# Designing a minibinder against a Bacteroidota acyl-CoA thioesterase

Target sequence: MKNFKHKTSIQVRFADMDMMGHANNSAYSTFIEYARMKYFDDVVAEEGVWSKLEGLILARLEIDFRLPIVLGDEIFIYTRCSRMGTKSFDMECVIVKREKETETIMAETKAVIVCFDYSTNKTVVVSEERKKKIADYEMAT

Starting binder sequence: SLAERAREEARLKRAFESNLAWAKQQMEIAKRALAADAGEPLDAVSITIKEGSRIDDEGRRQQRFVLEAKPN

Predicted starting complex, target first:
Amino acid sequence: MKNFKHKTSIQVRFADMDMMGHANNSAYSTFIEYARMKYFDDVVAEEGVWSKLEGLILARLEIDFRLPIVLGDEIFIYTRCSRMGTKSFDMECVIVKREKETETIMAETKAVIVCFDYSTNKTVVVSEERKKKIADYEMAT
Amino acid sequence: SLAERAREEARLKRAFESNLAWAKQQMEIAKRALAADAGEPLDAVSITIKEGSRIDDEGRRQQRFVLEAKPN
């Protein structure tokens, strides 16, 4: 996927299906939440654990639904950080179905994530360490 | 046909409603956090949840879902 380096496999389950055999729209939201958490674990987390004192608040989400996901589909999610703000950053996810040598886009999402400290109930600046880890990851060749 | 269109409209409505509950939960979390940050009551943060559509690169209309919490 052009401009994406992070890829997460998604297990599509029977419980994700609606009456018509298609993944519920809310399942798409759950899939992208998982993919974002995998991204942070792989790219930003120290010692393999996301900080329990730092919250990530979903302030905005846009989802464009293209094609229905059905049971048995081989699903992957590409995830990237597309913009770094002062107290927030933008995440993009693309849900794809793989068939042999091709990938078909099933949905596209854009999210604004705000950094929040639950111990002080304040938004916080994105730490320089996180900014550097994300920047190094997105710029790597 | 009118019948086919009616079935598609009903399906799209059910899809919107199922995602709406999840979206409301997310926006309540964001509303509480942003209001607390500002030191303001909850009504100082506006929530938007809406369904829409957009035209893709091939000219096809595709469903879109948008949610946002924003200080006033």
């Amino acid at each position: 996927m052009k401009n994406f380096k992070h890829k997460t496999s998604i297990q599509v389950r029977f419980a994700d299906m609606d009456m018509m055999g298609h993944a519920n729209n809310s399942a798409y939201s759950t899939f992208i939440e998982y993919a974002r958490m995998k991204y942070f674990d792989d790219v930003v987390a120290e010692e393999g654990v996301w900080s329990k004192l730092e919250g990530l608040i979903l302030a905005r989400l846009e989802i464009d639904f293209r094609l229905p996901i059905v049971l048995g589909d081989e699903i992957f999610i590409y995830t990237r950080c597309s913009r770094m703000g002062t107290k927030s950053f933008d995440m993009e996810c693309v849900i794809v179905k793989r068939e042999k040598e091709t990938e078909t886009i099933m949905a596209e999402t854009k999210a604004v994530i705000v950094c929040f400290d639950y111990s002080t109930n304040k938004t916080v600046v994105v730490s320089e360490e996180r900014k550097k880890k994300i920047a190094d990851y997105e710029m790597a060749t | 046909s009118l019948a086919e269109r009616a079935r598609e409209e009903a399906r799209l409505k059910r899809a919107f409603e199922s995602n709406l509950a999840w979206a409301k939960q997310q926006m309540e979390i964001a509303k509480r956090a942003l209001a607390a940050d500002a030191g303001e009551p909850l009504d100082a943060v506006s929530i938007t949840i809406k369904e829409g559509s957009r035209i893709d690169d091939e000219g096809r209309r595709q469903q879109r879902f948008v949610l946002e919490a924003k200080p006033n």

All structures and binding outcomes here are computed predictions, not measurements.

## 1. Trp22Ser+Ala69Tyr

Is any binding penalty predicted for Trp22Ser+Ala69Tyr?

Result: Yes, a large one, so the starting binder remains the parent sequence. Trp22, in the binder's first helix, rests against target Ser29 and Leu61, while Ala69, in its second strand, forms a backbone hydrogen bond with target Ala59. The variant cannot be placed reliably, and neither replacement can be blamed alone.

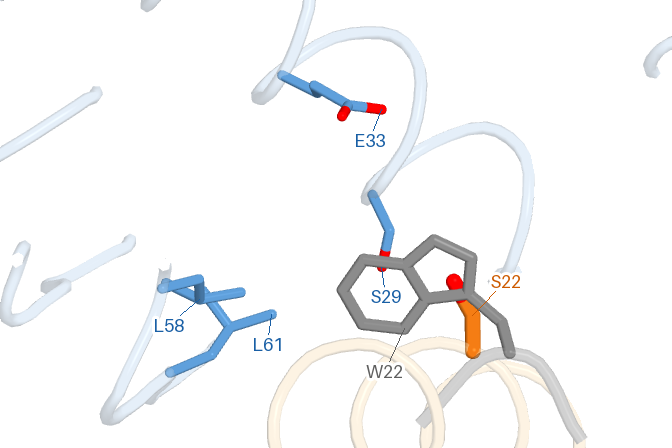
Trp22Ser, with the old side chain gray, the new one orange, and target Ser29, Glu33, Leu58 and Leu61 blue. Dashes in these pictures mark polar contacts in a single prediction; the text counts only contacts that most of the models share.

## 2. Gln62Ala+Val66Leu

By the best estimate, does Gln62Ala+Val66Leu strengthen, weaken or preserve binding?

Result: Strengthens, by this prediction, and both replacements enter the parent sequence. On the second strand, position 62 keeps touching target Arg66 and adds Asp64, while the longer Leu66 reaches target Arg60 as well as Glu62. Binder Asp56 gains a salt bridge to target Arg66. Either replacement could be responsible.

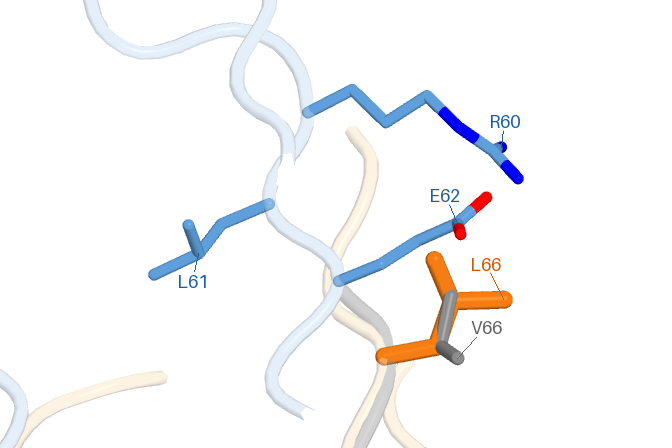
Val66Leu beside target Arg60, Leu61 and Glu62.

## 3. Ser18Phe+Arg60Tyr

Is Ser18Phe+Arg60Tyr a gain, a loss or neutral for predicted binding?

Result: A loss. Helical Ser18 grazes target Asn24, Asn25 and Ser26, and binder Arg60 lies near the likewise positive target Arg66. Neither new ring finds a lasting contact, and binder Trp22 loses target Leu58. Any relief of charge repulsion appears insufficient.

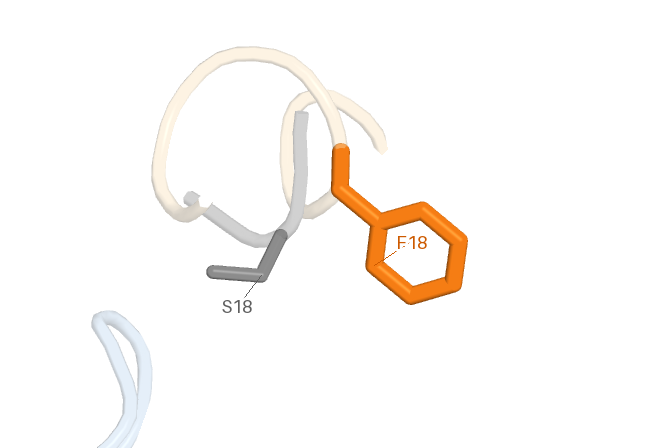
Ser18Phe, with the old binder overlaid on the new pose and no target residue near enough to draw.

## 4. Phe16Ser+Ala69Phe

Does Phe16Ser+Ala69Phe do anything to modelled binding?

Result: Yes, it is predicted to weaken it greatly. Helical Phe16 has no consistent target partner in the parent sequence, whereas Ala69 bonds to the backbone of target Ala59. No dependable bound arrangement emerges. A ring at position 69 is again suspect, but again has company.

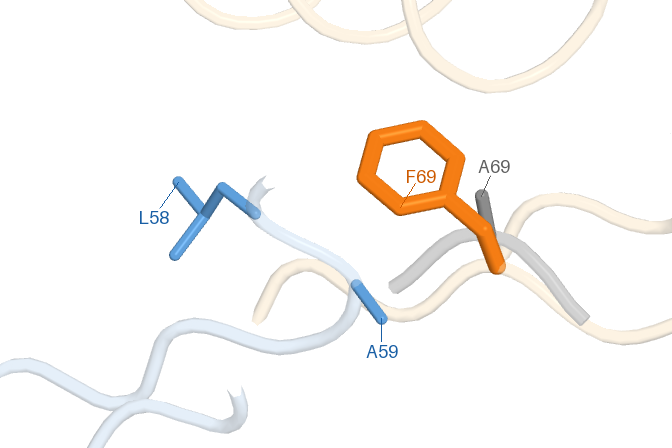
Ala69Phe beside target Leu58 and Ala59.

## 5. Glu68Trp

Does Glu68Trp lose or gain affinity relative to the parent sequence?

Result: Neither, as modelled, so Glu68 stays. This strand residue lies against target Arg60 and forms a salt bridge with it. Tryptophan keeps the contact without the charge pairing; its broad ring may compensate.

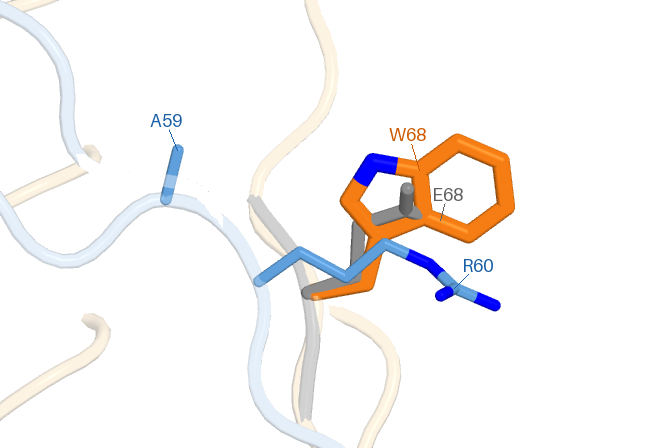
Glu68Trp beside target Ala59 and Arg60.

## 6. Leu67Met

Does Leu67Met carry a binding penalty?

Result: None is predicted, and no bonus either, so Leu67 stays. Both residues pair with target Leu61 through the backbone. Flexible methionine also touches target Leu58 and Leu61, but binder Gln26 loses its contact with that Leu58, perhaps making an even trade.

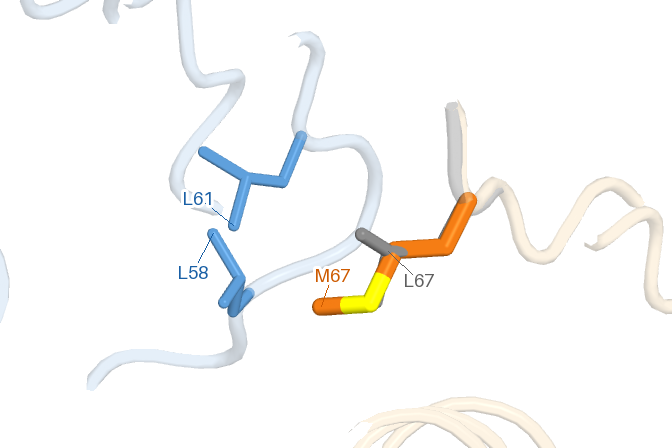
Leu67Met beside target Leu58 and Leu61.

## 7. Ala69Glu

Would you expect Ala69Glu to strengthen, weaken or preserve binding?

Result: Weaken, and severely, by this estimate. Alanine's backbone bonds to target Ala59, whereas the glutamate variant has no trustworthy placement. This time position 69 changes alone. Since the tyrosine and phenylalanine variants also fare badly, limited room is a likelier explanation than charge alone.

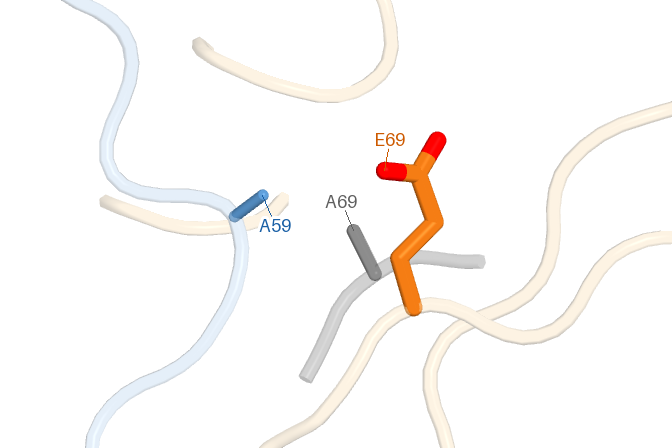
Ala69Glu near target Ala59, with the variant overlaid on the earlier design's pose.

## 8. Gln63Phe

Which label suits Gln63Phe: binding gain, loss or neutral?

Result: A predicted gain, and Phe63 joins the parent sequence. This strand position keeps its backbone bond with target Phe65, and the changes appear elsewhere. On the binder's helix, Glu8 and Arg11 now meet target Pro68, and Leu12 meets target Phe65. The hydrophobic ring may help seat the helix, outweighing the lost Asp56 salt bridge and Ala62 contacts of the binder.

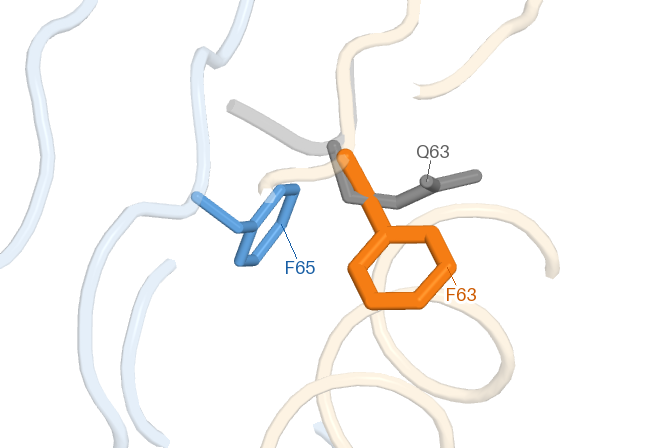
Gln63Phe beside target Phe65.

## 9. Leu67Trp

Does Leu67Trp affect binding at all?

Result: Yes, it sharply weakens predicted binding. The backbone bond to target Leu61 survives, and tryptophan adds contacts with target Leu58, Ala59 and Leu61. However, binder Glu8 and Leu12 lose target Pro68, and binder Ala15 loses target Tyr28. Unlike methionine, the rigid ring may lever the helix out of place.

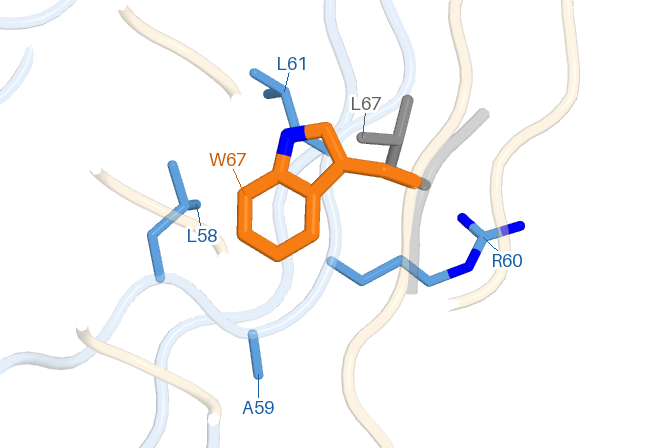
Leu67Trp beside target Leu58, Ala59, Arg60 and Leu61.

## 10. Glu8Gln+Ala62Ile

Compared with the parent sequence, does Glu8Gln+Ala62Ile gain or lose affinity?

Result: Neither is predicted, and the pair is set aside. Gln8 touches target Pro68 as glutamate does. Ile62 rests on target Arg66, which alanine only brushes, while binder Arg54 loses its salt bridge with target Asp64. These changes may cancel.

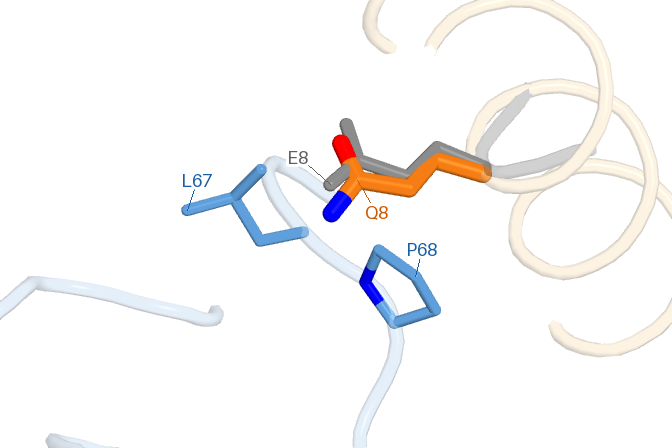
Glu8Gln beside target Leu67 and Pro68.

## 11. Glu68Ile

Is there any binding cost to Glu68Ile?

Result: No computed cost, and no benefit, so Glu68 remains. Like tryptophan, isoleucine stays against target Arg60 while giving up the salt bridge, suggesting that this charge pair is dispensable.

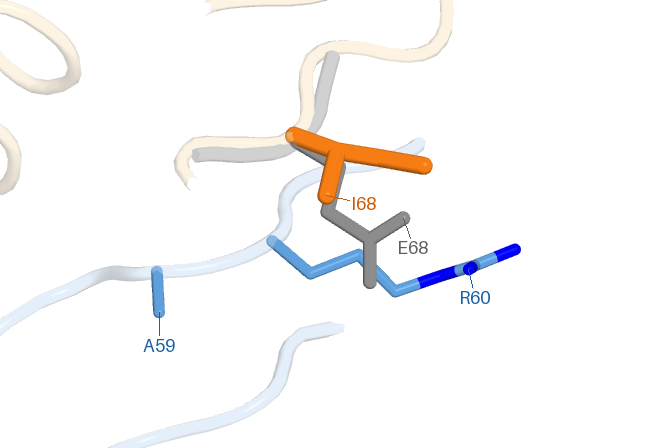
Glu68Ile beside target Ala59 and Arg60.

## 12. Glu8Phe

Is Glu8Phe estimated to strengthen, weaken or preserve binding?

Result: Preserve it, by this estimate, and the parent sequence stands. Glutamate and phenylalanine both lean on target Pro68, as glutamine does, so this helix position seems undemanding.

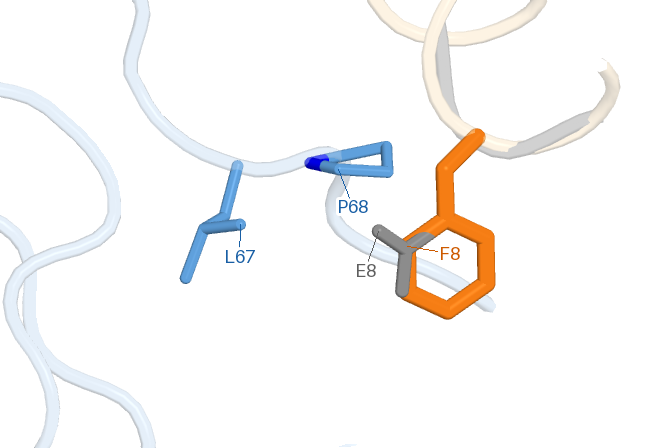
Glu8Phe beside target Leu67 and Pro68.

## 13. Ala23Phe

Does Ala23Phe count as a binding gain, a loss or neutral?

Result: A predicted loss. Helical Ala23 scarcely reaches target Leu61, while phenylalanine presses against it and target Ser29. Binder Asn19 gains hydrogen bonds, but binder Glu8 and Arg11 lose target Pro68, and Leu12 loses target Leu67. Added bulk may tilt the helix away from that loop.

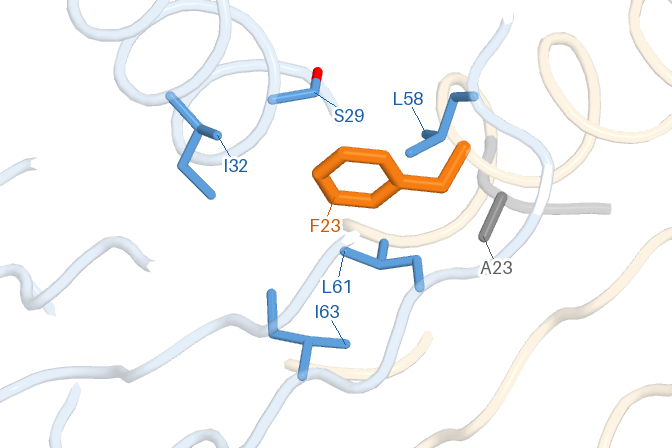
Ala23Phe among target Ser29, Ile32, Leu58, Leu61 and Ile63.

## 14. Arg64Lys

Does Arg64Lys make any difference to binding?

Result: Not really; the prediction is neutral, and Arg64 stays. Either positive side chain on this strand forms a salt bridge with target Glu62 and touches target Asp64, which plausibly makes them interchangeable.

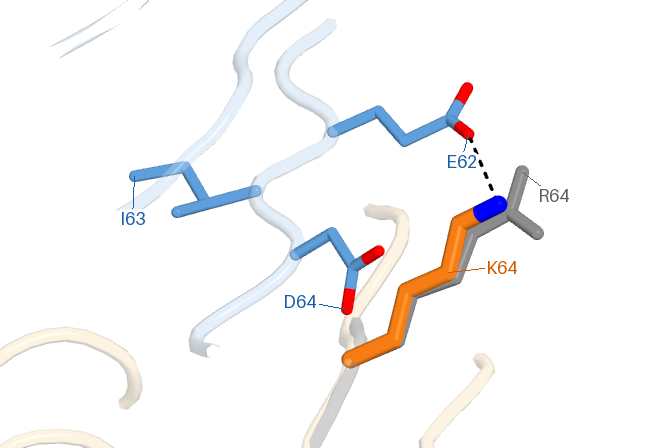
Arg64Lys beside target Glu62, Ile63 and Asp64.

## 15. Leu66Val

Is affinity lost or gained when the parent sequence takes Leu66Val?

Result: Neither, as computed, so Leu66 is retained. The shorter valine keeps target Glu62 but no longer reaches target Arg60. This hints that Gln62Ala matters in trial 2, although the surrounding sequence now differs.

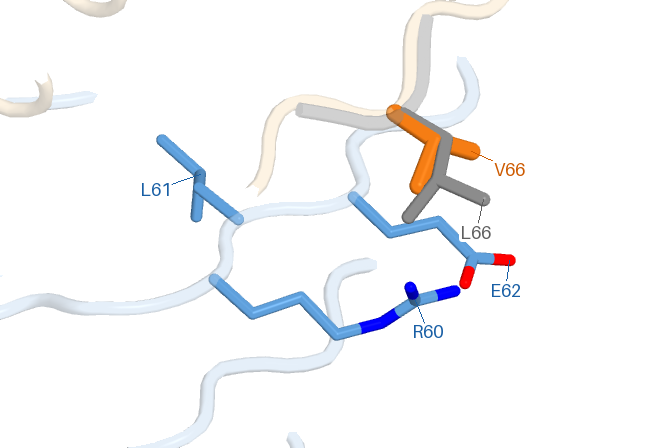
Leu66Val beside target Arg60, Leu61 and Glu62.

## 16. Phe16Pro

Any binding penalty from Phe16Pro?

Result: Yes, a large predicted penalty. In the current parent sequence, Phe16 lies against target Phe65. Proline holds no such contact, binder Leu12 loses target Phe65 and Arg66, and Glu8 loses target Pro68. Proline lacks the backbone hydrogen a helix needs, so distortion probably compounds the loss of the ring.

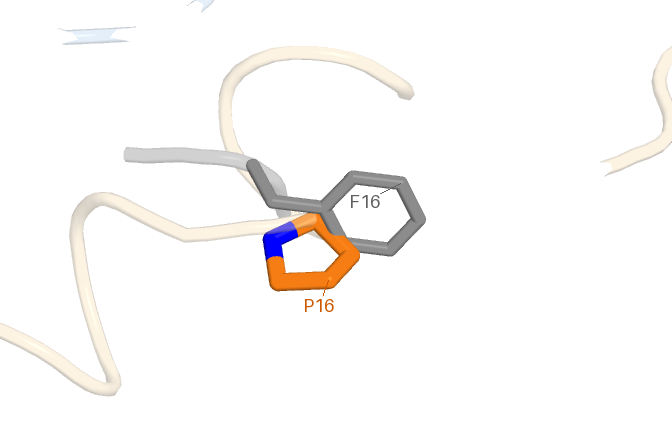
Phe16Pro, with the old binder overlaid on the new pose and no target residue within drawing range.

## 17. Ala15Trp+Phe63Leu

How would you label Ala15Trp+Phe63Leu for binding: gain, loss or neutral?

Result: A large predicted loss. Helical Ala15 sits against target Tyr28, and tryptophan extends to target His22 and Pro68 as well. Leu63 keeps the backbone bond with target Phe65, yet the helix contacts gained in trial 8 disappear. Crowding at position 15, removal of the ring at 63, or both could explain this.

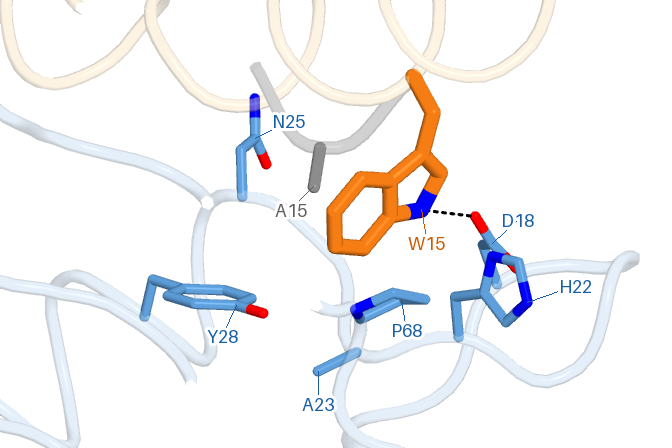
Ala15Trp among target residues including His22, Asn25, Tyr28 and Pro68.

## What the predictions favor

The best design comes from trial 8 and carries Gln62Ala+Gln63Phe+Val66Leu. It is predicted to bind far better than the start, with a confidently modelled interface.

Final sequence: SLAERAREEARLKRAFESNLAWAKQQMEIAKRALAADAGEPLDAVSITIKEGSRIDDEGRRAFRFLLEAKPN

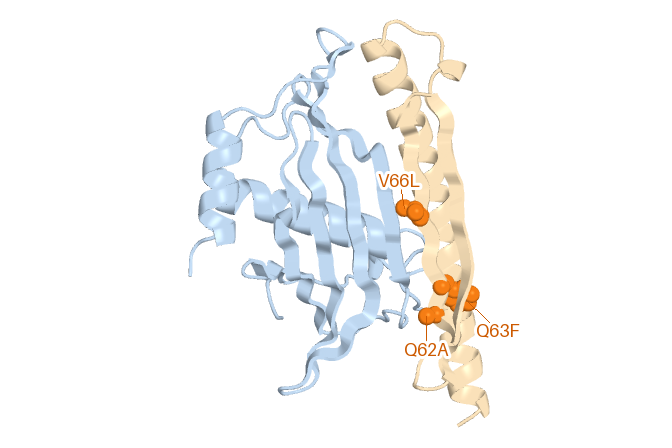
The final complex, with the target pale blue, the binder pale orange and side chains that differ from the start as orange spheres.

The predictions favor a binder strand that pairs with the target's backbone, joining binder positions 63, 65, 67 and 69 to target Phe65, Ile63, Leu61 and Ala59. They favor phenylalanine at 63, leucine or methionine at 67, and alanine at 69. Arginine or lysine at 64 complements target Glu62, while binder positions 8, 66 and 68 tolerate the alternatives tried.

Beside the strand, they favor a closely seated helix. Binder Arg11, Leu12 and Phe16 cover the target stretch from Phe65 to Pro68, polar Asn19 hydrogen bonds to target Asn25 and Ser29, and aromatic Trp22 lies against target Leu58 and Leu61. Farther along, binder Asp37 bonds to target Asn121, Lys122 and Thr123, though no trial tests it.

The predictions disfavor larger residues at binder position 69, proline at 16, phenylalanine at 23, tryptophan at 67 and, less certainly, bulk at 15. Extra local contact appears to be a poor bargain whenever it costs the helix its hold on the target's Pro68 loop.